Designing a nanobody against ferredoxin

The target is ferredoxin, or possibly one domain of it, with this sequence: MNQQYQDCLEACKKCLEACNHCFDACLSEEDVKMMADCIRSDRECADACAFAITAMQSNSPHVREICGLCAEICEACADECAKHDHDHCQHCAEACRKCAEECRKMAV

The site is mostly helical. It mixes acidic residues (Glu72, Glu75, Asp79), arginines (Arg64, Arg97, Arg104) and nonpolar residues (Leu69, Ala107, Val108).

The binder is a nanobody, numbered sequentially rather than by an antibody scheme. It starts as: EVQLVESGGGLVQPGGSLRLSCAASGFAVFAYRRAWFRQAPGKEREFVAESRSFGRTDYGASVVGRFTMSRDDSKNTVYLQMNSLRAEDTAVYYCAAGYRDGGEIIVAYWGQGTLVTVSS

In silico complex, binder last:
């Protein structure tokens, strides 16, 4: 495992887990229509995190650009999830902010 | 080394137009949000525009409808088209790279600034 990727890998794995959990939890909320933007953001962010994990673990020559894009997507997801009071949304927002921070380091 | 380099400032008459550029290097194009701020003499630095995710742009109330921010991702460059310029637009214009935390933009890197003077 490349040591320089360790913090970013951990953050992306936690963010992927939080976004998948939040995605599913939002679908169980009473007013699913109110959660629609959060649901879409969670799906997109989880996919971006999975891509970044694969890129780092396979030593892709595009890790810098992939992590840059992941940072943007995670930041947008964090902004959306933070609007909602549910515990799963707030936890996801925190994980996404941390993931965006680590991905920005990778993209510099 | 992260660098933000503004260009395109100068002297322009009221009602005129000017286009600013800010070329970035040292980070991948999506890693940071890009924004413009300005500082008039004796005043605090003022938000002008921010490029948000998915093609959205936010503007400060004093410039909305007159200024347009755009970007060229292949060059990691953002632009500010300033139309219908007024004396009140005279300022040093700074580009910024940052991120959002709780609805606020936190600036990680500032450019050196480019002077725009609107005068007869």
């Amino acid at each position: 495992m490349n040591q320089q990727y360790q913090d970013c890998l951990e953050a992306c794995k936690k963010c992927l887990e939080a976004c998948n959990h939040c995605f599913d939890a939002c679908l169980s909320e009473e007013d699913v229509k109110m959660m629609a933007d959060c649901i879409r953001s969670d799906r997109e962010c989880a996919d971006a995190c999975a891509f970044a994990i694969t890129a780092m673990q396979s030593n892709s020559p595009h890790v810098r650009e992939i992590c840059g894009l992941c940072a943007e997507i995670c930041e947008a997801c964090a902004d959306e999830c933070a609007k909602h009071d549910h515990d799963h949304c707030q936890h996801c927002a925190e994980a996404c902010r941390k993931c965006a921070e680590e991905c920005r380091k990778m993209a510099v | 080394e992260v660098q933000l380099v503004e260009s395109g400032g100068g002297l322009v008459q009221p009602g005129g137009s000017l286009r600013l550029s800010c070329a970035a290097s040292g980070f991948a194009v999506f890693a940071y949000r890009r924004a413009w701020f300005r500082q008039a003499p004796g005043k605090e630095r003022e938000f002008v525009a921010e490029s948000r995710s998915f093609g959205r742009t936010d503007y400060g109330a004093s410039v909305v409808g007159r200024f347009t921010m755009s970007r060229d991702d292949s060059k990691n460059t953002v632009y500010l088209q300033m139309n219908s310029l007024r004396a009140e637009d005279t300022a040093v214009y700074y580009c910024a790279a940052g991120y959002r935390d709780g609805g606020e933009i936190i600036v990680a890197y500032w450019g050196q600034g480019t002077l725009v003077t609107v005068s007869s």

All structures and binding effects here are computed, not measured, and may be mistaken. Each round begins from the best design so far, and only replacements that improve it are carried forward.

Round 1 changes the binder's Gly102 to Arg in the CDR3 loop, where the glycine grazes target Arg97. Is binding preserved?

Prediction: Yes, essentially preserved. Arg102 sits near the like charge of target Arg97, and binder Phe27 loses its contact with target Val108, both at little apparent cost.

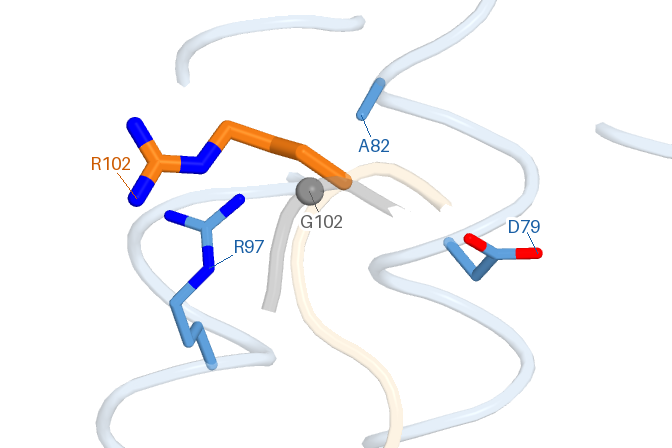
Gly102 to Arg is shown with the old residue gray, the new one orange, and target Asp79, Ala82 and Arg97 blue. Dashes in these pictures mark polar contacts in a single prediction; the discussion ignores those that don't recur across predictions.

Round 2 changes Ala31 to Tyr in CDR1. The alanine lightly touches target Gly68, Ala71, Arg104 and Ala107. Does binding go down?

Prediction: Yes, it drops sharply. No reliable pose emerges. The ring probably cannot fit where a methyl group sits so close to the target.

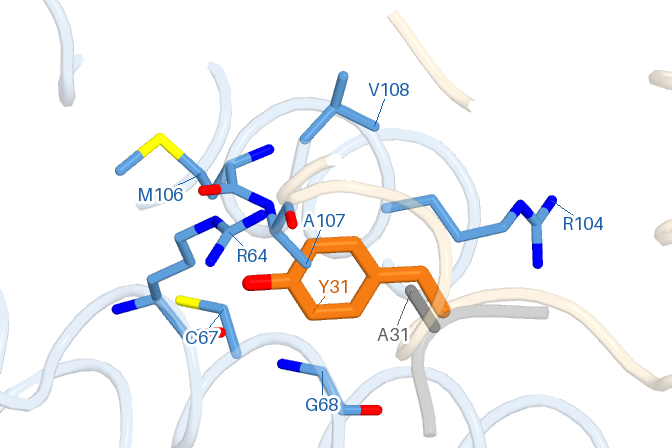
Ala31 to Tyr is laid onto the earlier pose, near target Arg64, Gly68, Arg104 and Ala107.

Round 3 changes Asp101 to Gly in CDR3. The aspartate forms a salt bridge with target Arg97. Should we expect binding to stay intact or change?

Prediction: It changes for the worse. Gly101 makes no lasting contact, which suggests that the charge pair helps hold this loop against the target.

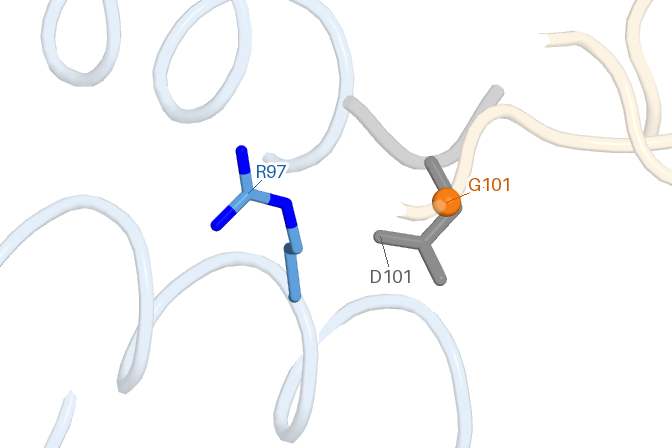
Asp101 to Gly is shown beside target Arg97.

For round 4, consider Gly26 to Leu in CDR1, where the glycine brushes target Arg64, Ala107 and Val108. Does it raise, lower or preserve binding?

Prediction: It lowers binding. The binder cannot be placed with confidence. The loop may need glycine's small size or its unusual backbone freedom.

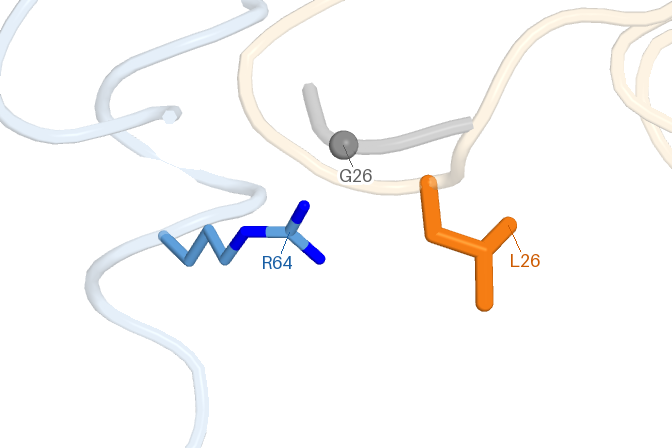
Gly26 to Leu is laid onto the earlier pose, beside target Arg64.

Round 5 changes Phe30 to His in CDR1. The phenyl ring rests against target Leu69 and Glu72. Does the nanobody bind better?

Prediction: Yes, better. His30 keeps both contacts and adds a hydrogen bond to Glu72. A ring with polar nitrogens likely suits this half nonpolar, half acidic spot. His30 is carried forward.

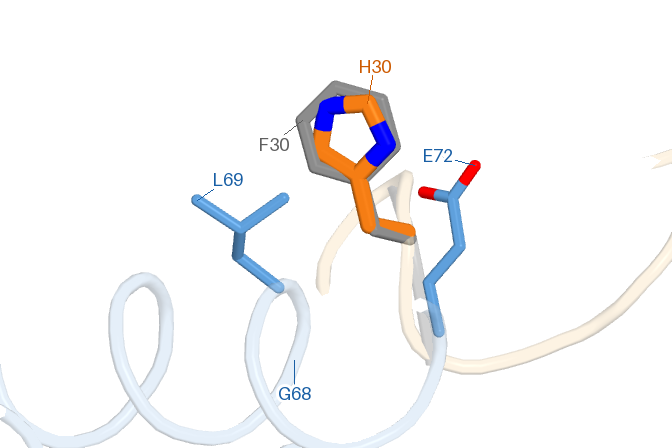
Phe30 to His is shown with target Gly68, Leu69 and Glu72.

Round 6 makes two CDR1 replacements, Ala28 to Thr and His30 to Tyr. Ala28 lies against target Arg64 and shares a backbone hydrogen bond with target Ala107, while His30 has the contacts just described. Is binding preserved?

Prediction: No, it is greatly reduced. Thr28 keeps alanine's contacts and also reaches target Glu65. Tyr30 still meets target Leu69 and Glu72 but lacks the hydrogen bond. That loss may matter, though the two replacements cannot be judged separately.

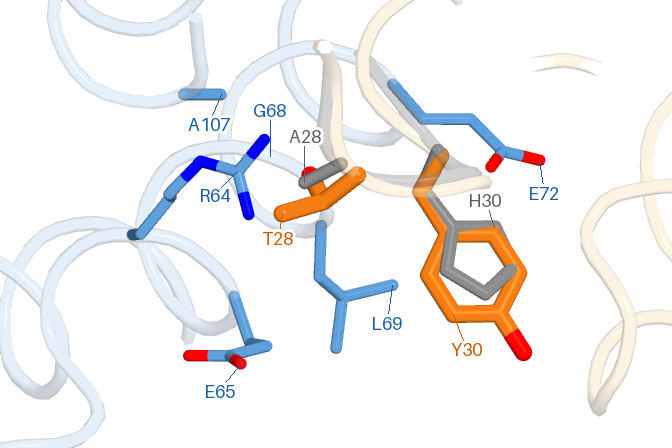
Ala28 to Thr and His30 to Tyr are shown with target Arg64, Glu65, Leu69, Glu72 and Ala107.

Round 7 changes Tyr32 to Phe in CDR1. The tyrosine leans on target Arg104. Does binding fall?

Prediction: No, it rises instead. Phe32 contacts both Arg104 and Val108 of the target. Without its hydroxyl, the ring probably settles more easily beside the nonpolar valine. Phe32 joins His30 in the best design so far.

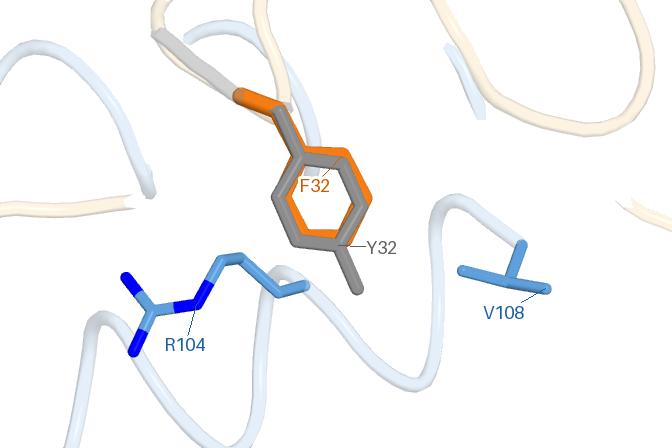
Tyr32 to Phe is shown with target Arg104 and Val108.

Round 8 changes Gly26 to Asp, at the CDR1 position that skims target Arg64, Ala107 and Val108. Should this leave binding intact or change it?

Prediction: It changes it, much for the worse. There is no dependable pose, despite the nearby arginine. With both leucine and aspartate faring poorly, the likely problem is the loss of glycine itself.

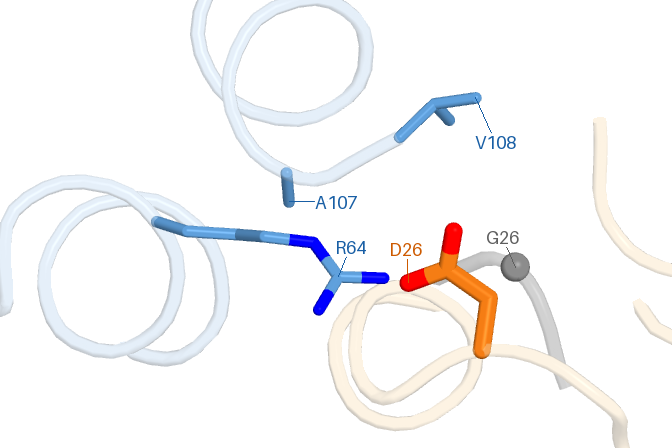
Gly26 to Asp is laid onto the earlier pose, near target Arg64, Ala107 and Val108.

For round 9, consider Ala31 to Gly. This removes the CDR1 methyl group near target Gly68, Ala71, Arg104 and Ala107. Does it raise, lower or preserve binding?

Prediction: It lowers binding. Gly31 keeps the same faint contacts and binder Ala28 gains packing against target Ala107, but binder His30 loses its packing and hydrogen bond with target Glu72. Alanine may steady the loop while remaining small enough to fit.

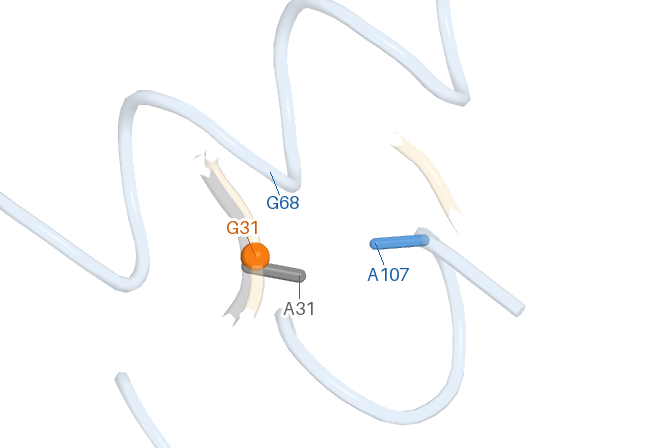
Ala31 to Gly is shown with target Gly68 and Ala107.

Round 10 changes Ala28 to Val in CDR1. The alanine meets target Arg64 and hydrogen-bonds to the backbone of target Ala107. Is binding better?

Prediction: No, about the same. Val28 keeps these contacts and adds packing against target Glu65 and Ala107. Target Glu72 gains a hydrogen bond from binder Ser53 but loses its packing with binder His30, so gains and losses may cancel.

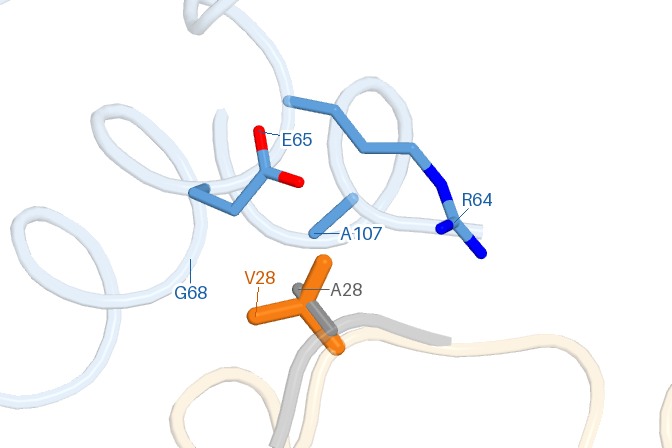
Ala28 to Val is shown with target Arg64, Glu65, Gly68 and Ala107.

Round 11 changes Ser53 to Asn in CDR2. The serine only just reaches target Glu72 and Ala76. Is binding preserved?

Prediction: Yes, essentially preserved. Asn53 rests against Ala76, a contact that seems too modest to matter. Ser53 stays.

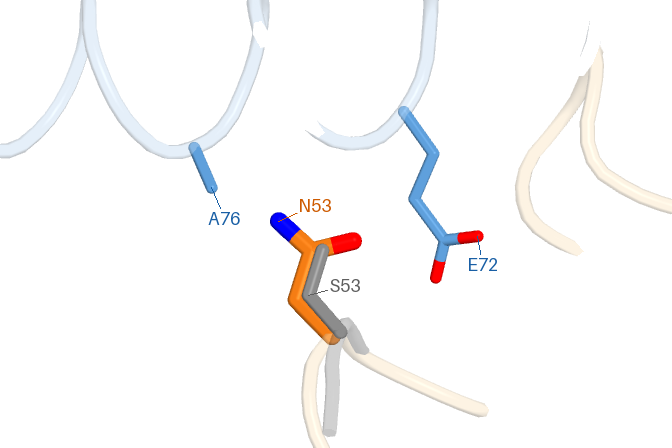
Ser53 to Asn is shown with target Glu72 and Ala76.

Round 12 changes Phe54 to His in CDR2. The phenylalanine lies against target Glu44 and Ala76. Does binding go down?

Prediction: No, it stays about level. His54 has no persistent target contact, so the original packing probably contributes little in this design. Phe54 stays.

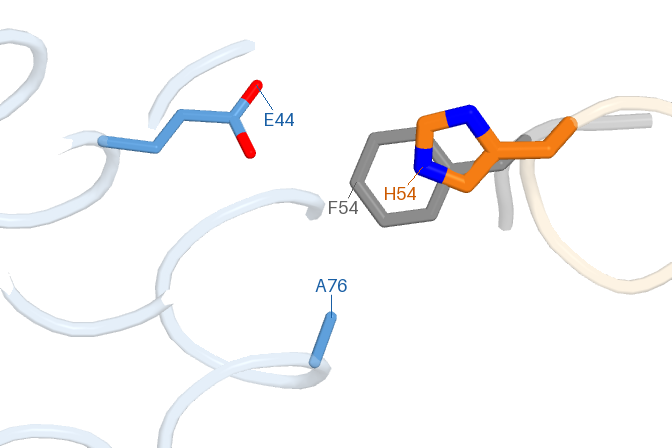
Phe54 to His is shown with target Glu44 and Ala76.

Round 13 repeats Ala31 to Tyr, now between His30 and Phe32. The alanine still grazes target Gly68, Ala71, Arg104 and Ala107. Should we expect binding to hold or change?

Prediction: It becomes far worse. The binder adopts a different pose, with Tyr31 against target Arg64, Ala107 and Val108. This again suggests that the original arrangement has no room for the ring.

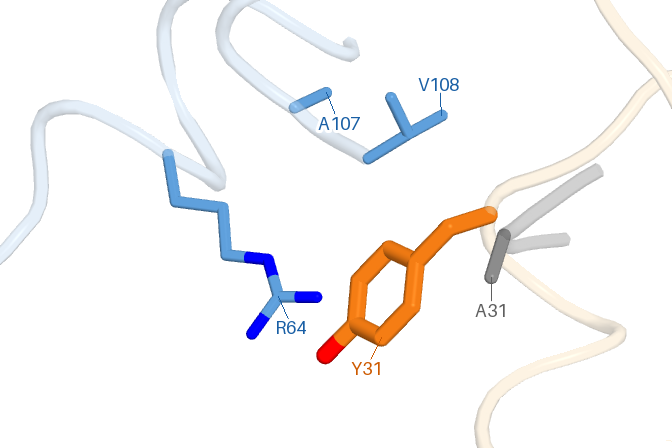
Ala31 to Tyr is shown with the old binder laid onto the new pose, near target Arg64, Ala107 and Val108.

For round 14, consider Tyr99 to Asp in CDR3, where the tyrosine presses against target Arg104. Does it raise, lower or preserve binding?

Prediction: It lowers binding severely. No trustworthy pose is found. Arginine offers a broad surface for an aromatic ring, and a short acidic side chain apparently cannot replace that packing, even with a complementary charge.

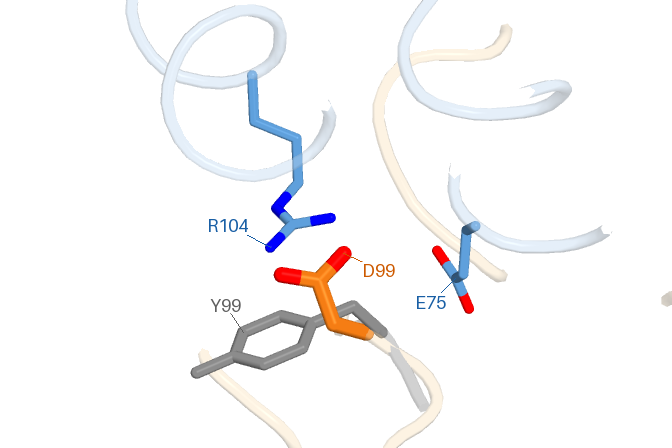
Tyr99 to Asp is laid onto the earlier pose, near target Glu75 and Arg104.

Round 15 combines Phe32 to His in CDR1 with Gly102 to Gln in CDR3. Phe32 sits against target Arg104 and Val108, and Gly102 brushes target Arg97. Does the nanobody bind better?

Prediction: No, far worse. His32 only grazes Arg104 and Gln102 finds no stable contact, although binder Ala28 gains packing against target Ala107. Losing the phenyl contacts is a plausible cause, but neither replacement is tested alone.

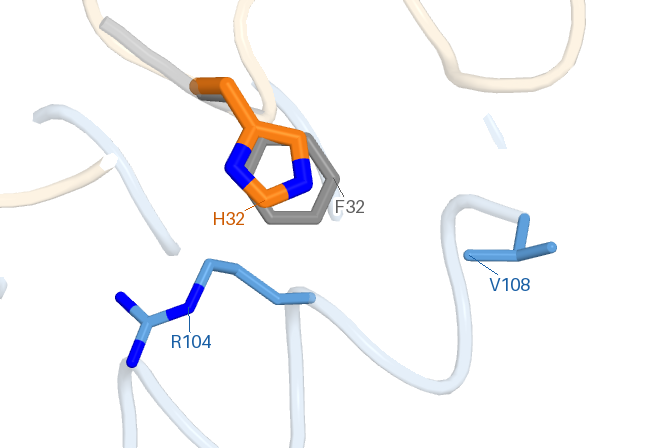
Phe32 to His is shown with target Arg104 and Val108.

Round 16 combines Arg33 to Gly in CDR1 with Gly102 to Arg in CDR3. Arg33 lies against target Glu75 and forms salt bridges with it and Asp79, while Gly102 lightly touches target Arg97. Is binding preserved?

Prediction: Preserved and improved. Gly33 makes no lasting contact, and Arg102 rests against target Arg97 despite their like charges. In CDR2, binder Ser53 and Phe54 gain backbone hydrogen bonds to target Glu72, and the serine side chain bonds to it too. Removing Arg33 may let CDR2 settle closer. Arg102 alone makes little difference in the starting design, but Gly33 is never tried alone, so the credit belongs to the pair. Both are kept.

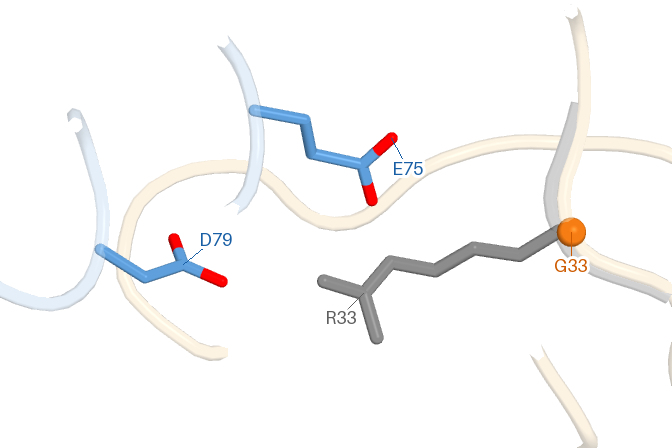
Arg33 to Gly is shown with target Glu75 and Asp79.

The best design overall carries His30, Phe32, Gly33 and Arg102. Its interface is modelled with confidence, and it is predicted to bind far better than the starting design. Its sequence is: EVQLVESGGGLVQPGGSLRLSCAASGFAVHAFGRAWFRQAPGKEREFVAESRSFGRTDYGASVVGRFTMSRDDSKNTVYLQMNSLRAEDTAVYYCAAGYRDRGEIIVAYWGQGTLVTVSS

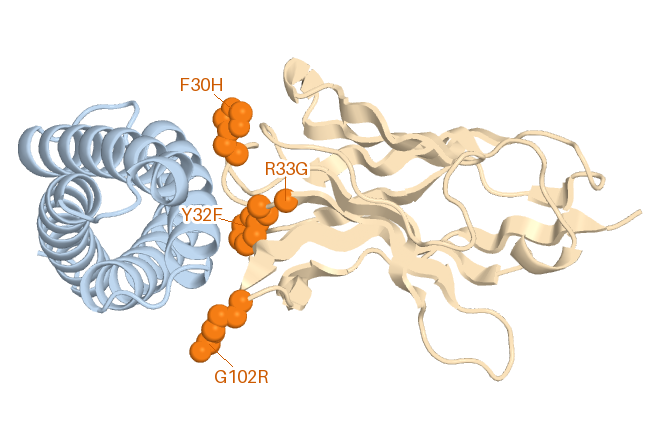
The whole final complex is shown with the target pale blue, the binder pale orange and the replaced side chains as orange spheres.

For this target, the predictions favor a close-fitting CDR1. Binder position 30 does best with a ring that covers target Leu69 and hydrogen-bonds to Glu72, and position 32 with a nonpolar ring against target Arg104 and Val108. Binder Phe27 also meets Val108, while position 28, as alanine or valine, bonds through its backbone to target Ala107.

In CDR3, they favor aromatic Tyr99 against target Arg104 and acidic Asp101 opposite target Arg97. With Gly33 and Arg102 together in the binder, its Ser53 and Phe54 hydrogen-bond to target Glu72, and Phe54 also rests on target Ile73. Target Glu75 is held by a salt bridge from binder Arg52 and by the backbone of binder Arg100.

The predictions argue against replacing the binder's Gly26, making Ala31 bulky or reducing it to glycine, trading Tyr99 for an acid, or removing the Asp101 side chain. They also disfavor Thr28 paired with Tyr30, and His32 paired with Gln102. At this site, fit and hydrogen bonding appear to be better guides than charge matching alone.